The target is dynein light chain from Triparma.

Target sequence: MPDASDAAADGSEETLRTNKIIYSDLNTEQNNLAVGCVDSQLNSYTTDKDVATALKKEFDAKYGGTWQAIVGSCFGCSLTHKTKAVLHFQIDFNPLMYVLLFQSDE

Starting minibinder: GSSKTTLFILTLEKYDEDEDVTIYTLSVADEKGNFWEHIFTDKSEPFSKTVKLAGKPVSVDILIDDDYVTIIVRLGKREAVHELPR

Predicted structure:
Amino acid sequence: MPDASDAAADGSEETLRTNKIIYSDLNTEQNNLAVGCVDSQLNSYTTDKDVATALKKEFDAKYGGTWQAIVGSCFGCSLTHKTKAVLHFQIDFNPLMYVLLFQSDE
Amino acid sequence: GSSKTTLFILTLEKYDEDEDVTIYTLSVADEKGNFWEHIFTDKSEPFSKTVKLAGKPVSVDILIDDDYVTIIVRLGKREAVHELPR
């Protein structure tokens, strides 16, 4: 029996989003996962804190260790301790959103 | 119609001081984390390729002139043009 679940409607909608990595110690798979996670959360009318929480939890679960995330249209940050992995990127959203994701010690 | 295909175009550039070139890592990814990656420099030859992402053909063109590295990604009727100053 053919499975008709998930059948798409005719005319598909296509979107290209251009995002800018400001700095990354992470690999391409990790960068793409972070971008996709944040984009999905922003489209769901969540707060910046909820976006940051979702991103951190995804990385904790998939890669282990302890990750931290800051999300917002404008923020300042100064971190001067042993950060082993950092991703800083801009999401092409309205307004433009910035994300800092990093792994804390351990 | 609720069918939607979103692709994320991600570009990282990093200057290699030893080789005096800028290295670009271009990624085109779908919402499920599948991606195609291409690494090139500001000294590379022009590049053109069609790859399959999210079950659809995606055209990628990279043009390099004296002033810009230009990345053009096409999906269906959509086109994204990203010019990076050299």
């Amino acid at each position: 029996m053919p499975d008709a679940s998930d059948a798409a409607a005719d005319g598909s909608e296509e979107t290209l989003r251009t995002n800018k990595i400001i700095y990354s110690d992470l690999n391409t798979e990790q960068n793409n996962l972070a971008v996709g996670c944040v984009d999905s959360q922003l489209n769901s009318y969540t707060t910046d804190k909820d976006v940051a929480t979702a991103l951190k939890k995804e990385f904790d679960a998939k890669y282990g260790g302890t990750w931290q995330a800051i999300v917002g249209s404008c923020f300042g940050c100064s971190l001067t301790h042993k950060t082993k992995a950092v991703l800083h990127f801009q999401i092409d959203f309205n307004p433009l959103m910035y994300v800092l994701l990093f792994q804390s010690d351990e | 119609g609720s069918s939607k295909t979103t692709l994320f175009i991600l570009t990282l550039e990093k200057y290699d001081e030893d080789e005096d070139v800028t290295i670009y890592t271009l990624s085109v990814a779908d919402e499920k984390g599948n991606f195609w990656e291409h690494i090139f420099t500001d000294k590379s030859e022009p590049f053109s390729k069609t790859v399959k992402l999210a079950g659809k053909p995606v055209s990628v063109d990279i043009l390099i002139d004296d002033d810009y590295v230009t990345i053009i990604v096409r999906l269906g009727k959509r086109e994204a043009v990203h010019e990076l100053p050299r």

None of these binders has been made or tested; all structures and binding effects are predictions.

The first candidate carries F35M, replacing a binder phenylalanine that rests against the target's Thr28 and Glu29. F35M is likely a setback. No reliable complex emerges, perhaps because flexible methionine covers this helical patch less well than a ring. The starting design remains the template, the best design so far, on which each candidate is built.

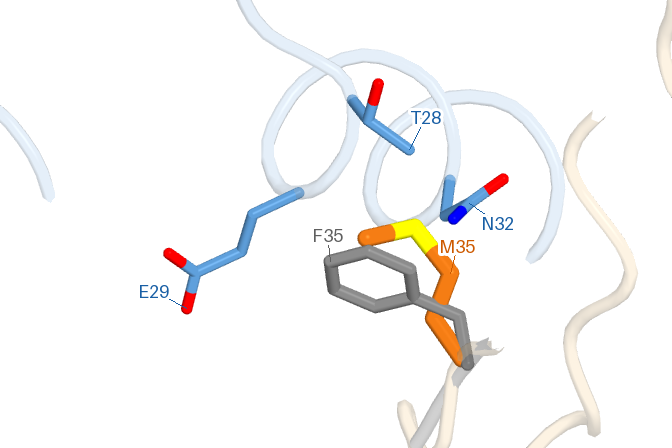
F35M, overlaid on the template's pose near target Thr28, Glu29 and Asn32, with the old side chain gray, the new orange and target residues blue. Only one of the repeated predictions is pictured each time, with dashes for its possible hydrogen bonds; the discussion ignores those that don't recur across predictions.

Next come I9V, E37T and K56S. Binder Ile9 touches target Leu16 and pairs its backbone with Arg17 and Asn19; Glu37 hydrogen-bonds to target Thr28, and Lys56 engages target Ser12 and Glu14. According to the prediction, this candidate binds worse than the template. Its placement is uncertain, but all three shorter side chains may lose reach.

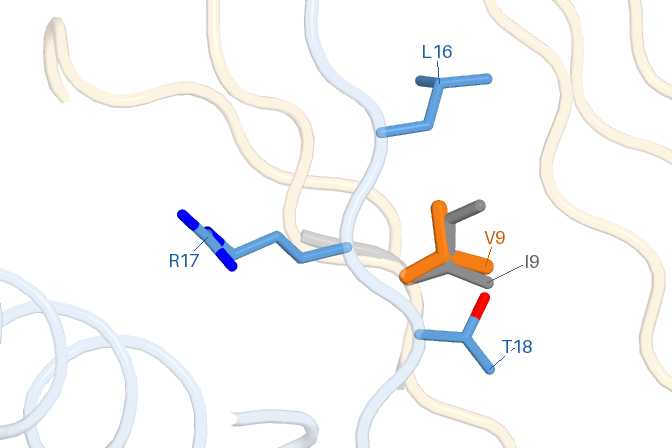
I9V, overlaid on the template's pose beside target Leu16, Arg17 and Thr18.

A29I, R78K and E79D alter an alanine against target Asn32, an arginine holding target Glu14 and Leu16, and a glutamate grazing that leucine. The modelled complex binds less tightly than the template's. Its geometry is unresolved, though isoleucine might crowd the helix.

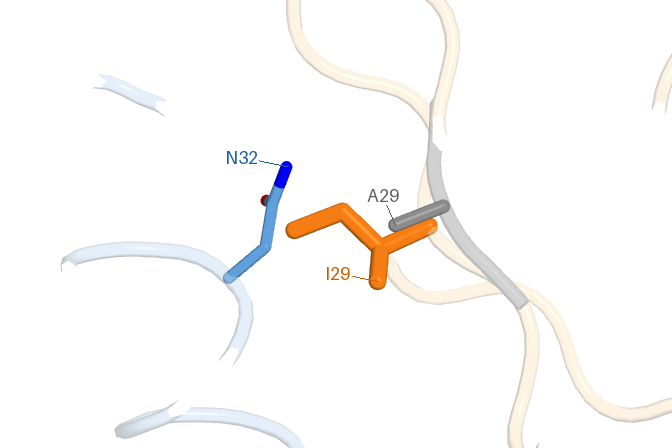
A29I, overlaid on the template's pose beside target Asn32.

The binder is now altered by F8Y, F35V and E37R. Its Phe8 lies against target Arg17, Val35, Gly36 and Asp39, while the other two positions meet target Thr28. Its predicted grip loosens. Without a dependable structure, no single mutation can be blamed.

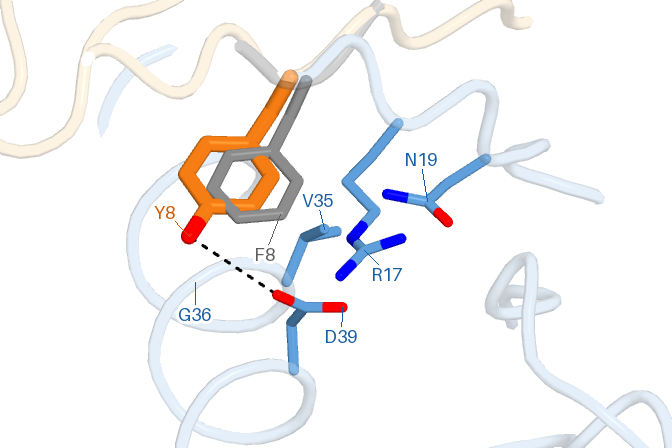
F8Y among target Arg17, Val35, Gly36 and Asp39.

T6K, L10E and F35T change a threonine touching target Thr15, a leucine among target Asn19, Ile21, Asn31 and Val35, and the ring over target Thr28. Owing to these mutations, the complex is expected to weaken. The new contacts are unclear, but partly burying a glutamate could be costly.

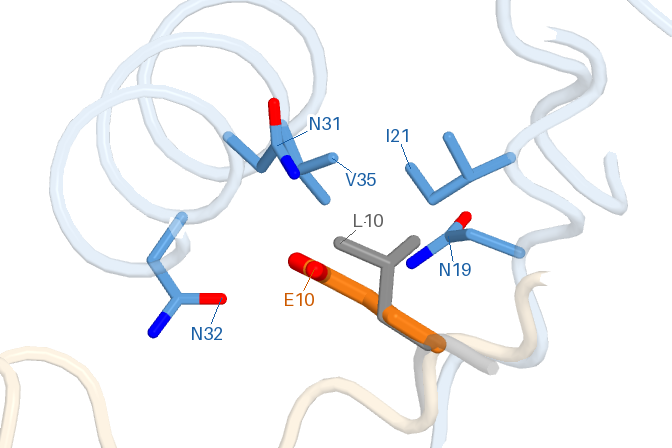
L10E near target Asn19, Ile21, Asn32 and Val35.

S3T, F8I and F35Q replace a loop serine beside target Ser12 and Glu13, and both phenylalanines facing the target helix. The combination is likely a step backward. No convincing binding mode appears, possibly because two broad aromatic surfaces are gone.

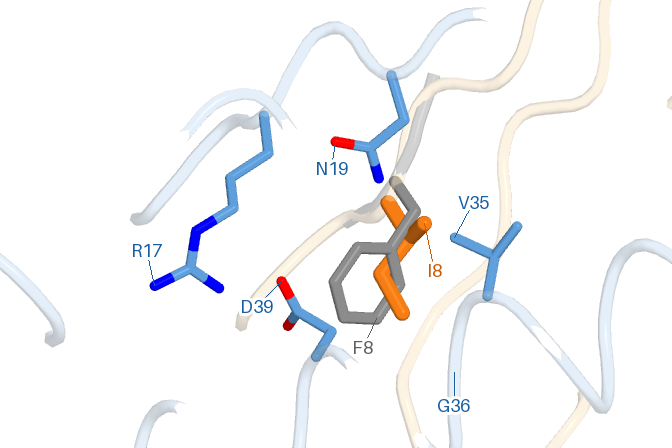
F8I beside target Arg17, Val35 and Asp39.

F8Y, F35Y and L75V revisit those two rings and shorten a leucine lying against target Glu14 and Leu16. The prediction has this candidate binding better than the template. Binder Tyr8 gains a hydrogen bond to target Asp39, Tyr35 still covers target Thr28, and Val75 keeps the leucine's partners. Adding a hydrogen bond while preserving both rings plausibly helps, since F8Y earlier fared poorly alongside F35V and E37R. All three mutations enter the template.

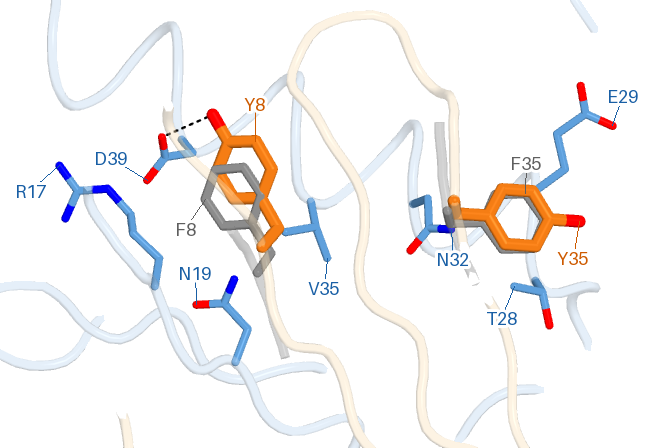
F8Y and F35Y with target Arg17, Thr28, Glu29 and Asp39.

T5Q, I9H and A80M affect two residues whose backbones pair with the target strand, plus an alanine touching target Leu16. The computed complex is far less tight than the template's. It has no trustworthy arrangement; histidine and methionine may disturb the fit around that leucine.

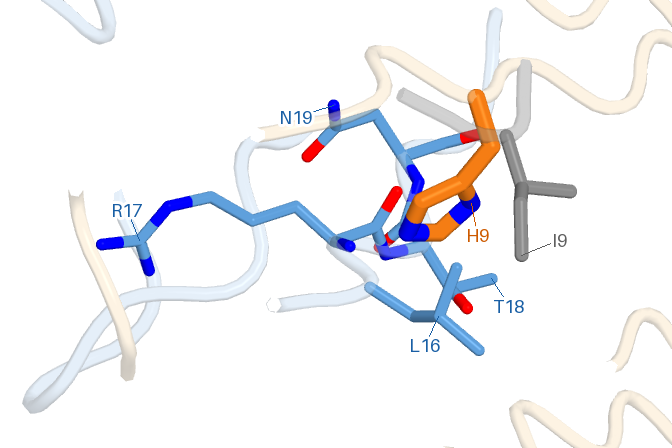
I9H, overlaid on the template's pose along target Leu16 to Asn19.

S27A and Y35S alter the binder where it hydrogen-bonds to target Asn32 and covers target Thr28. Its modelled grip slackens. Both new residues only graze target Asn32, suggesting that the lost hydrogen bond, the lost ring, or both were useful.

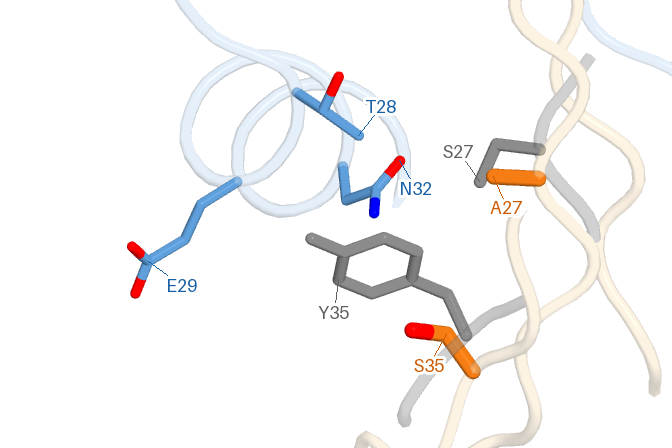
Y35S and S27A opposite target Thr28, Glu29 and Asn32.

E13N changes a binder residue with no lasting target contact, and V73F enlarges one that just brushes target Leu16. With this pair, the complex is predicted to weaken greatly. No clear structure explains why, although phenylalanine may be too bulky here.

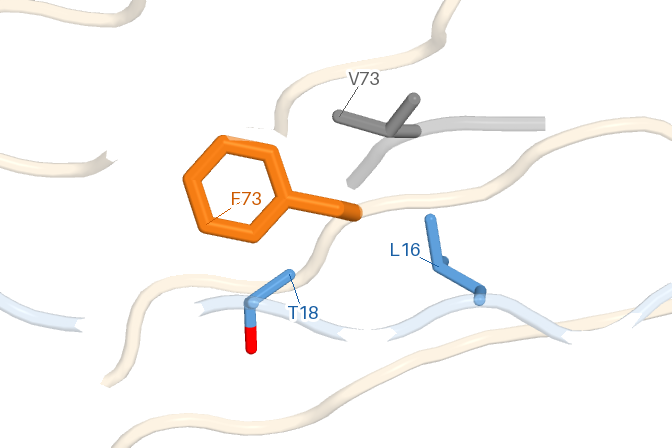
V73F near target Leu16 and Thr18.

A29G, E37R and R78E remove the methyl against target Asn32 and reverse the charges facing target Thr28 and Glu14. This is likely a setback. The docking is uncertain, but binder Glu78 could repel target Glu14, and glycine tends to destabilize strands.

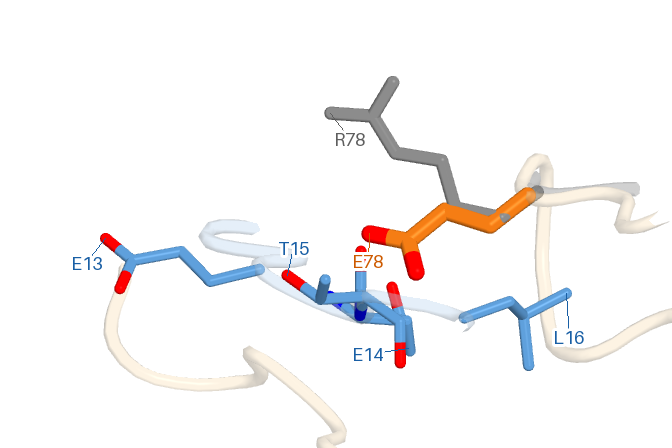
R78E, overlaid on the template's pose near target Glu14 and Leu16.

Y35Q and R78S replace the ring on target Thr28 and the arginine that hydrogen-bonds to the backbone of target Glu14. According to the prediction, this candidate binds far worse than the template. It finds no definite position, perhaps because two separate anchors disappear together.

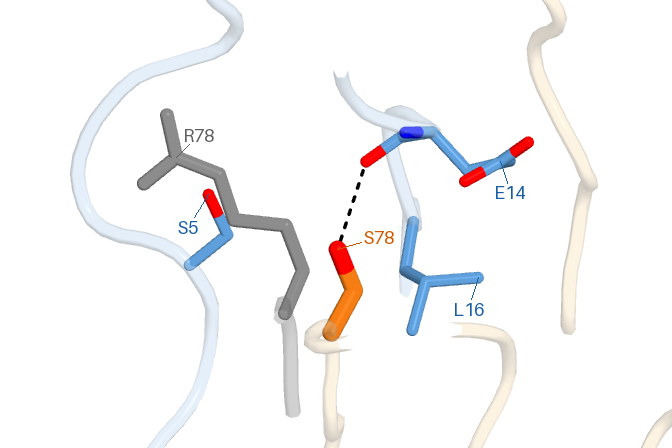
R78S near target Glu14 and Leu16.

E13R and R78H change the binder's noncontacting Glu13 and the same arginine, which also leans on target Leu16. The resulting complex is computed to hold less tightly. Its contacts cannot be assigned, but histidine, like the other replacements at 78, may lack arginine's combination of reach and hydrogen bonding.

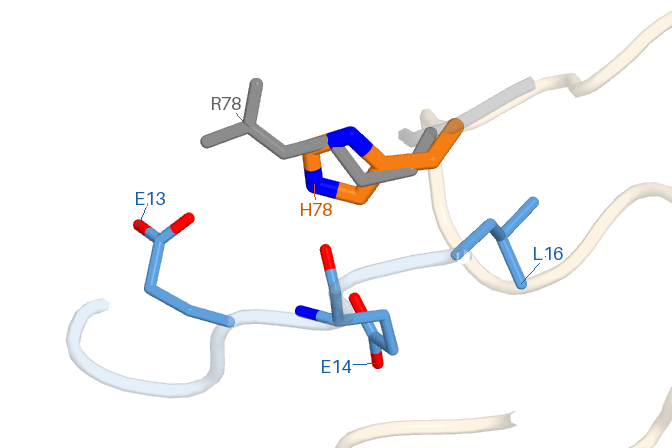
R78H beside target Glu13, Glu14 and Leu16.

The binder next receives K32N, in a loop without steady target contact, and H82I, against target Thr18. Its predicted grip tightens. Binder Asn32 stays uninvolved, while Ile82 and now Ile9 both touch target Thr18; binder Thr6 loses contact with target Thr15. Isoleucine suits strands and may fit against threonine's methyl group, though its contribution is not isolated. Both mutations join the template.

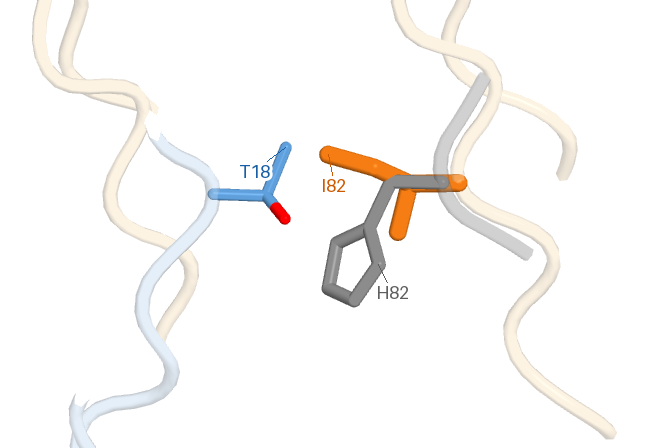
H82I against target Thr18.

S3P, Y8F and V60I replace a serine whose backbone bonds to target Glu13, the tyrosine bonded to target Asp39, and a noncontacting valine. Owing to this trio, the modelled complex weakens sharply. Its structure is doubtful, but two hydrogen bonds may be at stake: phenylalanine lacks the hydroxyl, and proline constrains the backbone.

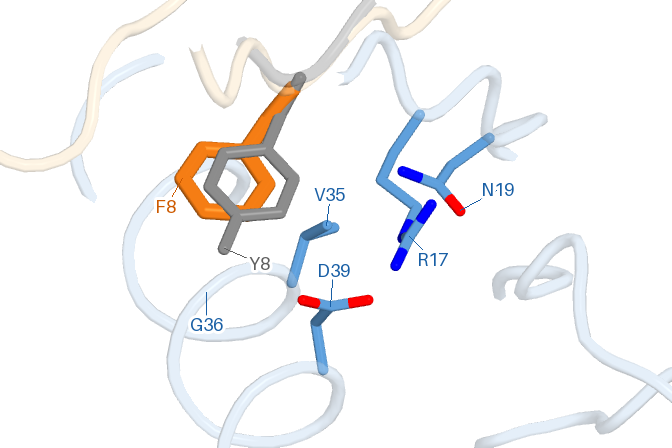
Y8F, overlaid on the template's pose near target Arg17, Val35 and Asp39.

L10N alone replaces the leucine surrounded by target Asn19, Ile21, Asn31, Asn32 and Val35. It is likely a large improvement. Binder Asn10 hydrogen-bonds to target Asn19 and Asn32 while still touching Ile21 and Val35, although binder Ser3 loses its backbone bond. A small neutral amide apparently satisfies polar groups that leucine cannot, without the charge of the glutamate tried earlier. L10N is carried forward.

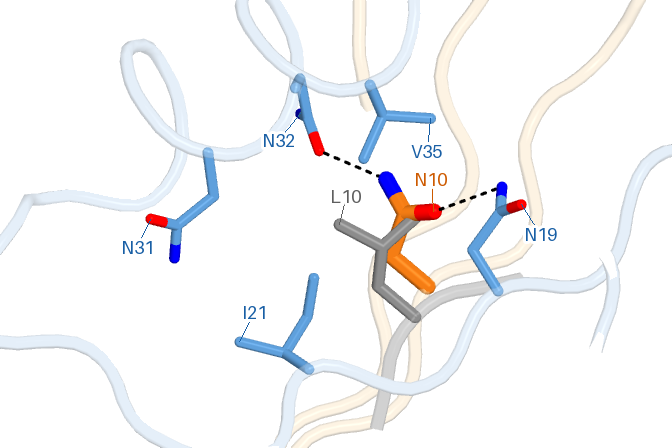
L10N among target Asn19, Ile21, Asn32 and Val35.

W36F, V60I and V81K all change binder residues lacking steady target contacts. By the prediction, this candidate binds about as well as the template. The replacements also stay out of the interface, which probably explains the tie, and the template is unchanged.

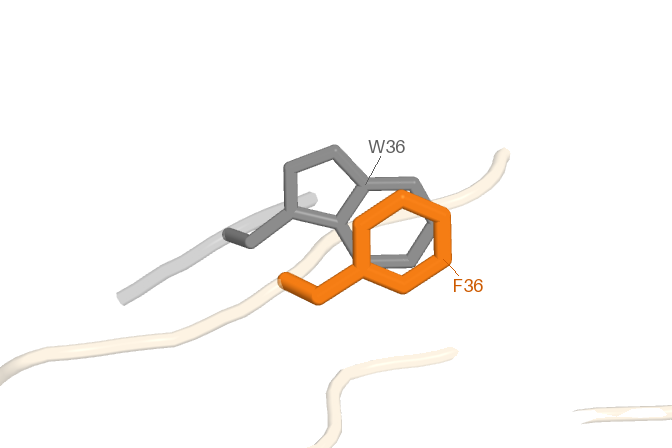
W36F, with no target residue close enough to show.

L7R is combined with W36F and V81K. Of the old residues, only binder Leu7 meets the target, touching Leu16 and pairing its backbone with Thr15 and Arg17. This complex is expected to bind more tightly than the template's. Binder Arg7 keeps those contacts and adds a salt bridge to target Glu14, while Thr6 regains target Thr15. Because the other two mutations appeared in the preceding neutral candidate, L7R is the probable cause. All three are kept.

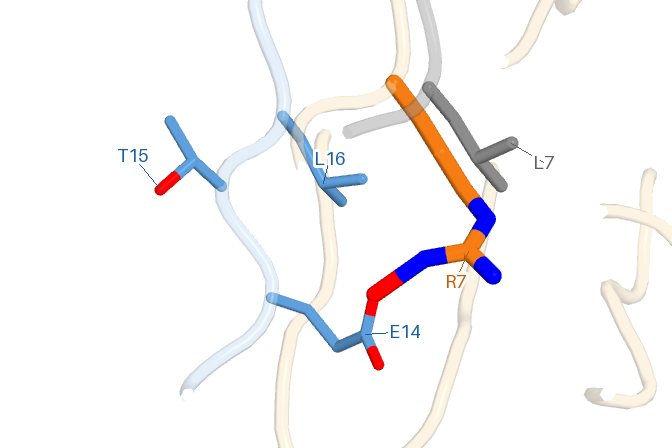
L7R beside target Glu14, Thr15 and Leu16.

This candidate is the best overall, predicted to bind far better than the starting design: GSSKTTRYINTLEKYDEDEDVTIYTLSVADENGNYFEHIFTDKSEPFSKTVKLAGKPVSVDILIDDDYVTIIVRVGKREAKIELPR

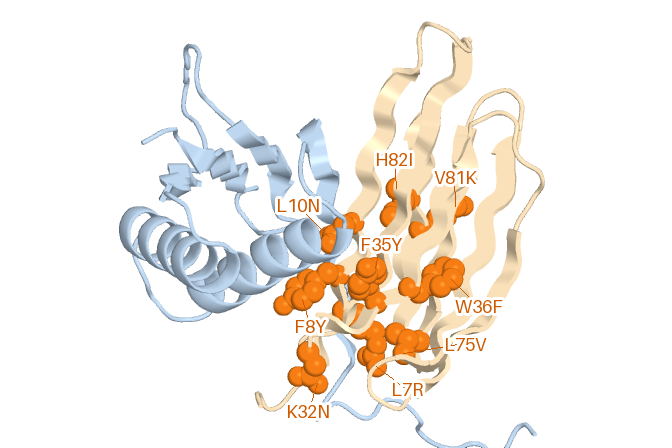
The final complex, with the target pale blue, the binder pale orange and side chains that differ from the start as orange spheres.

The predictions favor a binder whose first strand pairs, through positions 5, 7, 9 and 11, with the target backbone from Glu13 to Ile21. Side chains along it do best when they combine packing with a polar bond. The clearest case is Asn10, between target Asn19 and Asn32. Tyr8 facing target Asp39 and Arg7 facing target Glu14 are supported only in combinations.

Around this strand, the models favor an aromatic ring at binder position 35 and glutamate at 37 against target Thr28, with serine at 27 and alanine at 29 beside target Asn32. They retain Lys56 and Arg78 near target Glu14, and aliphatic residues at 9, 75, 80 and 82 over target Leu16 and Thr18. They disfavor losing the ring at 35 and, judging from combined mutations, replacing Arg78, putting an acid at 10, or adding bulk at 29, 73 or 80.